# Designing a minibinder against a Desulfitobacterium transcriptional regulator

A phenylalanine followed by two arginines, near the end of an N-terminal helix, is the most distinctive feature of this site on a Desulfitobacterium transcriptional regulator. The binder was an 86-residue helical miniprotein. All structures and effects on binding here were computed, and none was measured in a laboratory.

Target sequence: MHSSNAEKINEIMEKFRRNRINKKKTGEIPRSELNLLKVIKMNSIEEQGATMSSLSDHLEISKSAVSQMVNHLEDEGYIERLFTKNDRRLVYVRLTVEGEQYMAQRYQKFLQSMTEIFNRMGEKDTEELLRLLEKLYDIVNDKD

Starting binder: SMTLLEVLDRMFDVKNEIFRSDDPARRKRLLKELDRLAKQADRAAENNDDEEPSSDPSIFFLMFMAKLGVMLSRYIVRKDEEAAAQ

Folding the sequences together gives this model.
């Protein structure tokens, strides 16, 4: 007879697969647009912001795709377009205060949710889970 | 193309076929597909948000379980190859 532990782990994996509620959260921007906010922050030159070309290059997506995301984020108030005084064809985008706050709130919401889960699990059981995961990693990668 | 959740769902199916198969050659072919799907899931997680709510712990655990399935499948195929080399 095969090991019942192998069957049990597969059953647990299938429970996570089946219990994923297929509901979209309304009011949240798409993940690609959250990633665009992150790239804008990383590629900004002081208070000038990032150029549309630099965003397209960094994300490796078309300029039209970037433009659509920028339009939506501007409509939400998370970024703003800036035009240089010397060349009206140069368009920069930068985060607004609301955009910065939104990025921080999204990350903190994730951290709070994870912390609550592991607090309910308890410190002792959480530490044991982490130890056992490291042990499993070592075994499946043949580390001594 | 496929959403993140569709890719993850397919990954579970392929992993299950690897676990059920007794044929090392079939397992190896299935692992190649599983590896391709895992790369596709990583790209979908960065670029396609229709089915992925930002910061949702349930999607995090679903992805974690899918990746665990990849890791176990690689172990199985590596053991097949070690047995064949004897």
């Amino acid at each position: 007879m095969h090991s019942s532990n192998a069957e049990k782990i597969n059953e647990i994996m299938e429970k996570f697969r089946r219990n994923r509620i297929n509901k979209k959260k309304t009011g949240e921007i798409p993940r690609s647009e959250l990633n665009l906010l992150k790239v804008i922050k990383m590629n900004s030159i002081e208070e000038q912001g990032a150029t549309m070309s630099s965003l397209s290059d960094h994300l490796e997506i078309s300029k039209s795709a970037v433009s659509q995301m920028v339009n939506h984020l501007e409509d939400e108030g998370y970024i703003e377009r800036l035009f240089t005084k010397n060349d009206r064809r140069l368009v920069y985008v930068r985060l607004t205060v609301e955009g910065e706050q939104y990025m921080a709130q999204r990350y903190q919401k994730f951290l709070q949710s994870m912390t609550e889960i592991f607090n309910r699990m308890g410190e002792k059981d959480t530490e044991e889970l982490l130890r056992l995961l490291e042990k499993l990693y070592d075994i499946v990668n043949d580390k001594d | 193309s496929m959403t993140l959740l569709e890719v993850l769902d397919r990954m579970f199916d392929v992993k299950n076929e690897i676990f059920r198969s007794d044929d090392p050659a079939r397992r190896k072919r299935l692992l190649k597909e599983l590896d391709r799907l895992a790369k596709q899931a990583d790209r979908a997680a960065e670029n396609n948000d229709d089915e992925e709510p930002s910061s949702d712990p349930s999607i995090f655990f679903l992805m974690f379980m899918a990746k665990l399935g990849v890791m176990l499948s690689r172990y199985i195929v590596r053991k097949d190859e070690e047995a064949a080399a004897q």

Substitutions always refer to the binder, and the baseline means the best design up to that point.

## 1. P53I, S54D, L62K

The predicted effect of P53I, S54D and L62K was favorable. In helix 3, L62 had rested against target R17 and R20, whereas K62 hydrogen-bonded to the backbone of target F16, R17 and N19. Lysine suits a helix end, where carbonyls lack partners. In the loop, D54 gained salt bridges to target R31 and R106, while I53 made little contact. All three were carried forward.

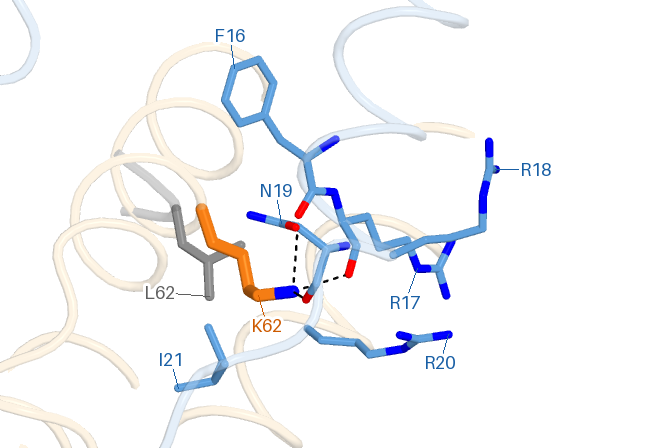
L62K beside target F16, R17 and N19, with the old side chain gray, the new one orange and target residues blue. In every panel, a dashed line is a polar contact in that particular model; the description keeps to bonds found in a majority of the models.

## 2. D13E, D22S, K62L

Taken together, D13E, D22S and K62L strongly disfavored predicted binding. E13 kept the salt bridge to target R17, and position 22 had no steady contact either way. Leucine's side chain cannot hydrogen-bond, so the lost backbone bonds at 62 were the likeliest cause. The pose also shifted.

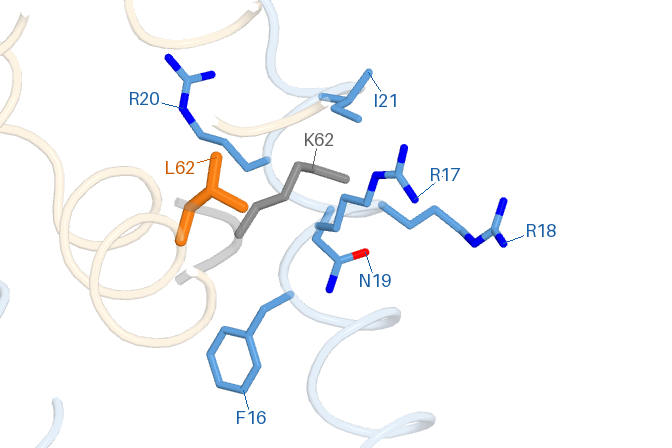
K62L beside target F16, R17, N19 and R20.

## 3. E46S, D54K, K62D

In the model, E46S, D54K and K62D severely compromised binding. No reliable pose emerged, so new contacts could not be read. Plausibly, reversing two charges undid both the salt bridges from D54 and the backbone bonds from K62.

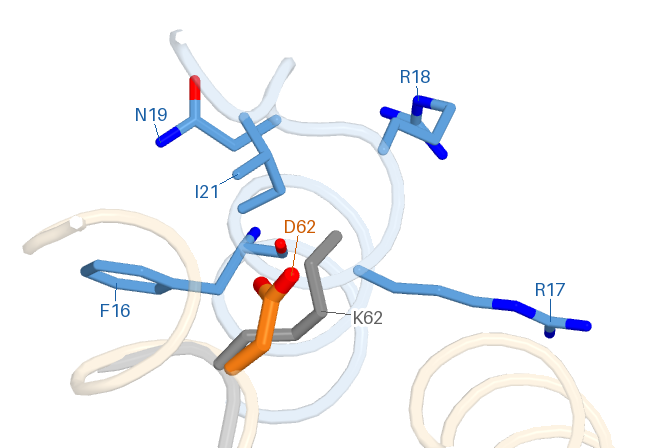
K62D laid onto the earlier design's pose, near target F16, R17 and N19.

## 4. K15Y, E51T, F60M

The computed effect of K15Y, E51T and F60M was roughly neutral, so the baseline stayed. Y15 gave up a salt bridge to target E14 but still hydrogen-bonded to N10. T51 traded a hydrogen bond to target T26 for contact with P30. M60 covered target F110 and M114 as phenylalanine had, suggesting that either hydrophobic side chain could serve.

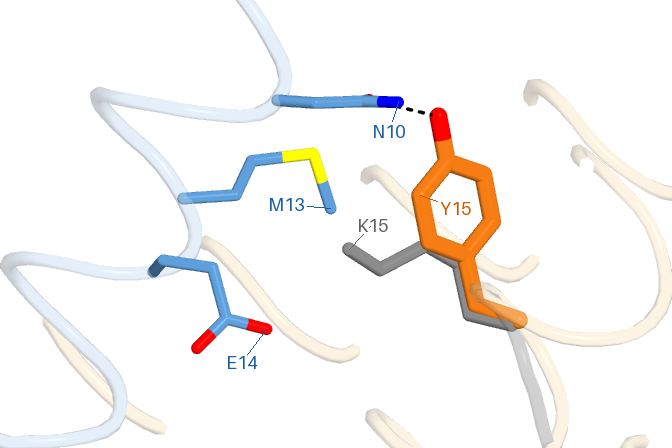
K15Y beside target N10, M13 and E14.

## 5. D56L, P57E, F60P

As a set, D56L, P57E and F60P disfavored modelled binding. L56 left the target's I21 and N22 for its F110, M114 and I117, while E57 exchanged packing for a backbone hydrogen bond. P60 lost the hydrophobic contacts of F60 and may have distorted helix 3, since proline lacks a backbone NH.

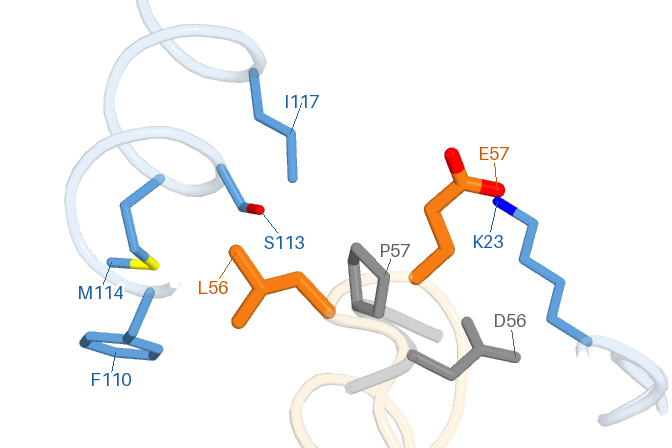
D56L and P57E near target F110, M114 and I117, with the old binder laid onto the new pose.

## 6. L5Y, D49Y, F61V

By prediction, L5Y, D49Y and F61V badly compromised binding. F61 had spanned target F16, M114 and I117, but the smaller valine reached only F16, probably leaving the patch underfilled. Y49 also lost a hydrogen bond to target S32, and Y5 lay against target R20 instead of I21.

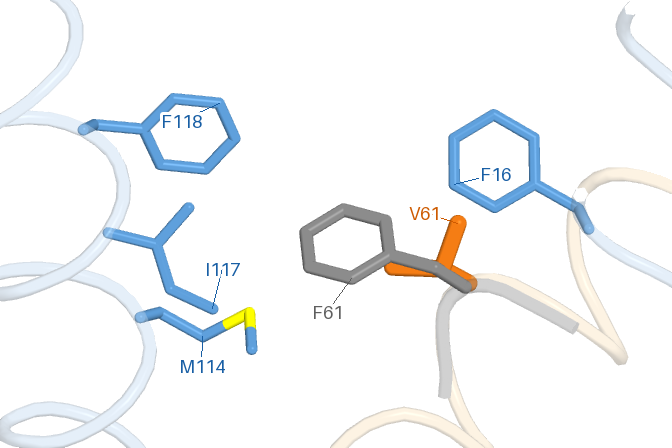
F61V beside target F16, M114 and I117.

## 7. P57V

The predicted effect of P57V was favorable. At the start of helix 3, proline had packed against target I117, whereas valine contacted I21, F110 and M114. Its branched hydrocarbon apparently fitted this nonpolar surface better. Neighboring binder D56 also gained salt bridges to target R31 and R106, although two from helix 1 were lost. This lone substitution earned the credit and joined the baseline.

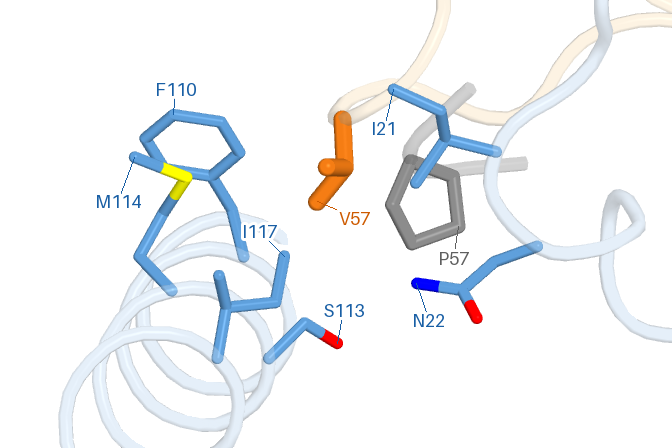
P57V among target I21, F110, M114 and I117.

## 8. E51A, D56I, E82N

Taken together, E51A, D56I and E82N disfavored computed binding. I56 packed against target R31 and F110 but could not keep aspartate's salt bridges to R31 and R106, the likeliest cost. E51 had made little contact to lose. N82 removed a like charge near target D142, but any benefit was outweighed.

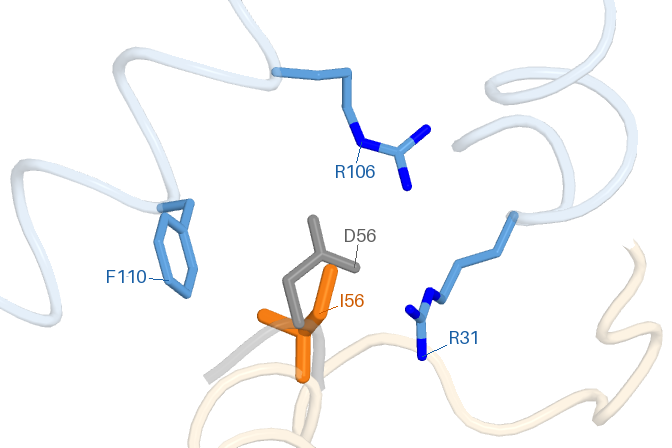
D56I beside target R31, R106 and F110.

## 9. D49Y, D54E, S58V

In the model, D49Y, D54E and S58V appeared about neutral and were not kept. V58 still touched target I21 but lost serine's hydrogen bond to its backbone. Y49 gained packing on target S32 and M69, and position 54 only grazed the target before and after. Gains and losses may have cancelled.

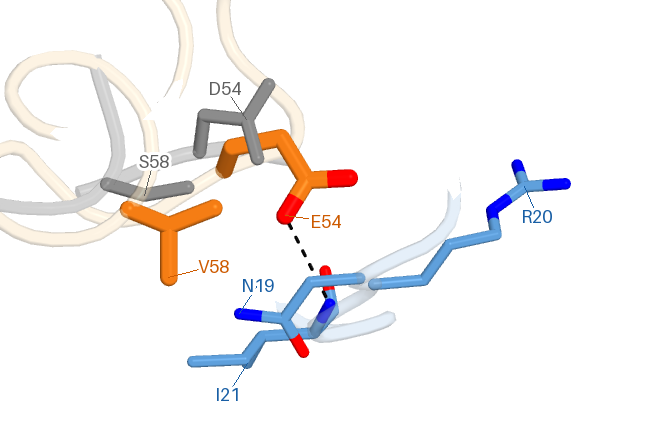
D54E and S58V near target N19, R20 and I21.

## 10. N47H, E51K, K62D

The predicted effect of N47H, E51K and K62D was unfavorable. H47 traded a hydrogen bond to target N35 for packing on L59, and position 51 stayed peripheral. D62 formed a salt bridge with target R20, but a carboxylate cannot donate to backbone carbonyls as lysine had. The new charge pair apparently did not cover the losses.

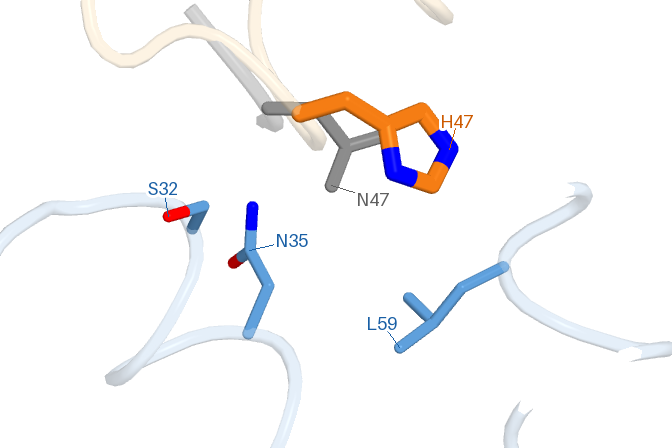
N47H beside target S32, N35 and L59.

## 11. S55D

Taken on its own, S55D appeared neutral for predicted binding and was not adopted. Serine had hydrogen-bonded to the backbone of target I21 and N22, while aspartate only brushed I21 and K25. Those loop bonds therefore seemed dispensable.

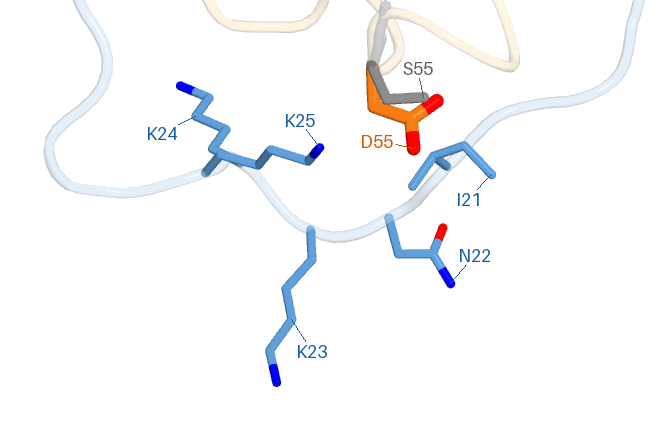
S55D beside target I21, N22 and K25.

## 12. E51D

By prediction, E51D left binding about the same, and the baseline stood. Glutamate had only grazed target K24, and the shorter aspartate had no steady partner, as might be expected at the edge of an interface.

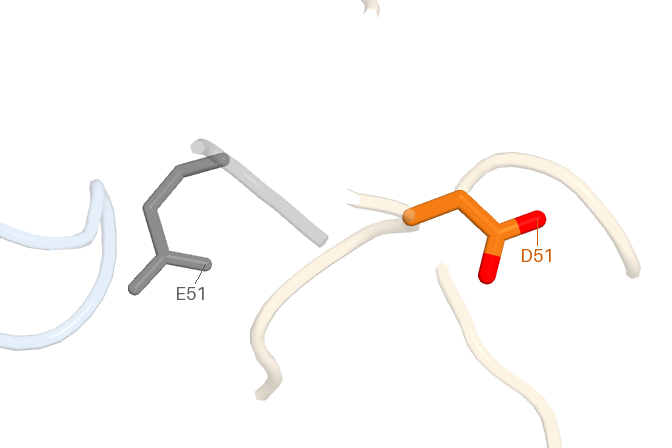
E51D with the old binder laid onto the new pose and no target residue close enough to draw.

## 13. N47S, K62W, M65H

The computed effect of N47S, K62W and M65H was unfavorable. S47 lost the hydrogen bond to target N35. W62 packed on target R20 and I21 and bonded to the I21 backbone, but gave up lysine's bonds to R17 and N19. H65 put a polar ring against target M13 and F16, where methionine had lain. Binder V57 and F61 each lost a hydrophobic contact too, so blame could not be isolated.

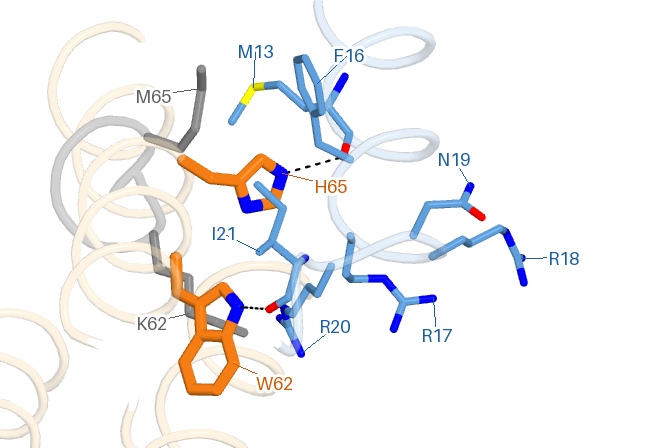
K62W and M65H near target M13, F16, R17, R20 and I21.

## 14. V57Y, S58G, M65R

As a set, V57Y, S58G and M65R strongly disfavored modelled binding. The complex could not be placed with confidence, so explanations are tentative. Tyrosine may have crowded valine's spot, glycine may have loosened helix 3, and arginine would have brought charge against target M13 and F16.

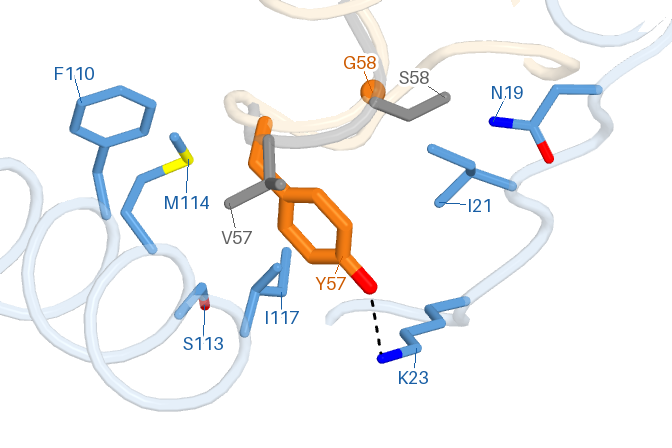
V57Y and S58G near target I21, F110 and M114.

## 15. F12H, E46A, S58N

In the model, F12H, E46A and S58N appeared to boost binding and became the baseline. S58 had bonded to the backbone of target I21, whereas N58 bonded to both backbone and side chain of N19 while still touching I21. An amide can donate and accept, which suits that polar loop. H12 kept only target R17 of phenylalanine's partners, and A46 still touched target N35. N58 was a plausible contributor but was never tried alone.

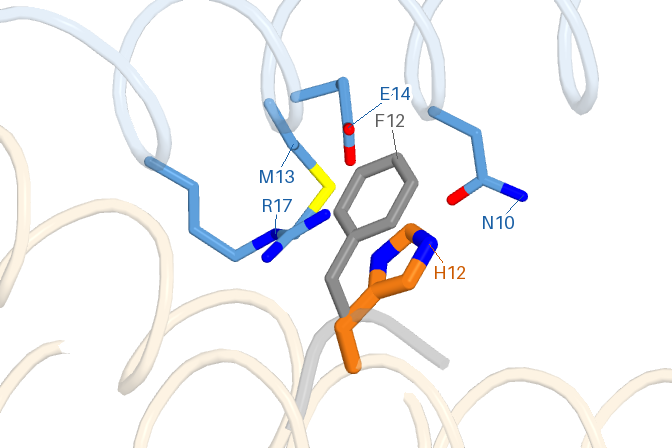
F12H beside target M13, E14 and R17.

## 16. F19H, N47D, I59M

The predicted effect of F19H, N47D and I59M was unfavorable. D47 kept the hydrogen bond to target N35, M59 still packed on target R31, and position 19 lost only a marginal contact. Hydrogen bonds from binder N16 and A45 disappeared, but the substituted residues' own contacts did not explain the decline.

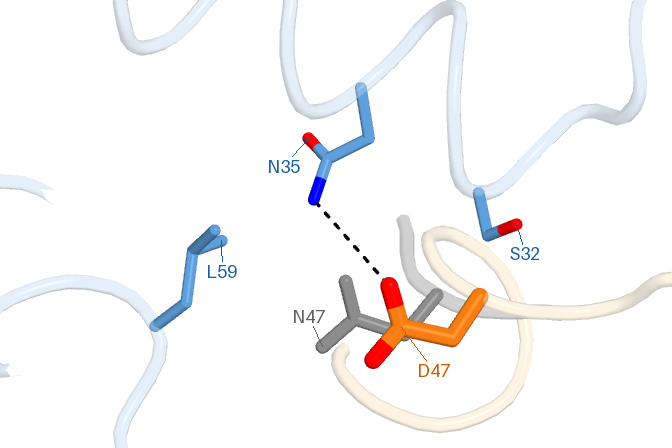
N47D beside target S32, N35 and L59.

## 17. M71F, Y75L, R78Q

Taken together, M71F, Y75L and R78Q strongly disfavored predicted binding. F71 still packed on target V140, but L75 no longer did. Q78 lost arginine's hydrogen bond to the V140 backbone and its salt bridge to target D142, and binder K79 lost its bridge as well. The hold on the target's C-terminus had apparently mattered.

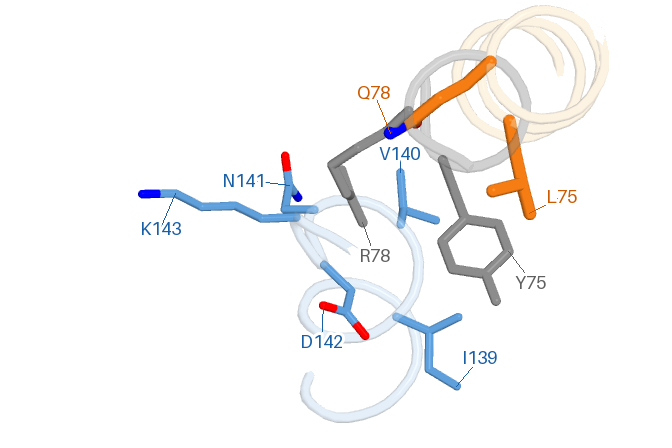
R78Q and Y75L near target V140 and D142.

## What the predictions favor

The best design came from trial 15 and carried F12H, E46A, P53I, S54D, P57V, S58N and L62K. Its interface was modelled confidently, and its predicted binding was far better than the starting design's.

Final binder: SMTLLEVLDRMHDVKNEIFRSDDPARRKRLLKELDRLAKQADRAAANNDDEEIDSDVNIFFKMFMAKLGVMLSRYIVRKDEEAAAQ

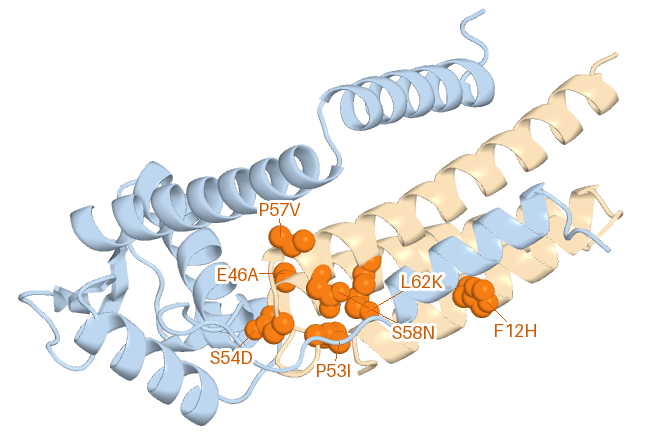
The final complex, with the target pale blue, the binder pale orange and side chains that differ from the start as orange spheres.

The predictions favor a binder whose helix 3 carries most of the interface. It needs a hydrophobic face, with V57, F60 (or possibly methionine), F61 and M65 covering target M13, F16, F110 and M114. Beside that face, they favor K62 and N58 bonding to the target's backbone from F16 to N19, and D56 pairing with target R31 and R106. Farther along, M71 and Y75 should cover target V140, with R78 and K79 meeting D142.

Binder positions 51 and 55 tolerated the single changes tried. The changes to avoid, all inferred from grouped substitutions, are replacing K62, making 56 hydrophobic, putting proline at 60, shrinking F61, making 65 polar, and stripping Y75 and R78.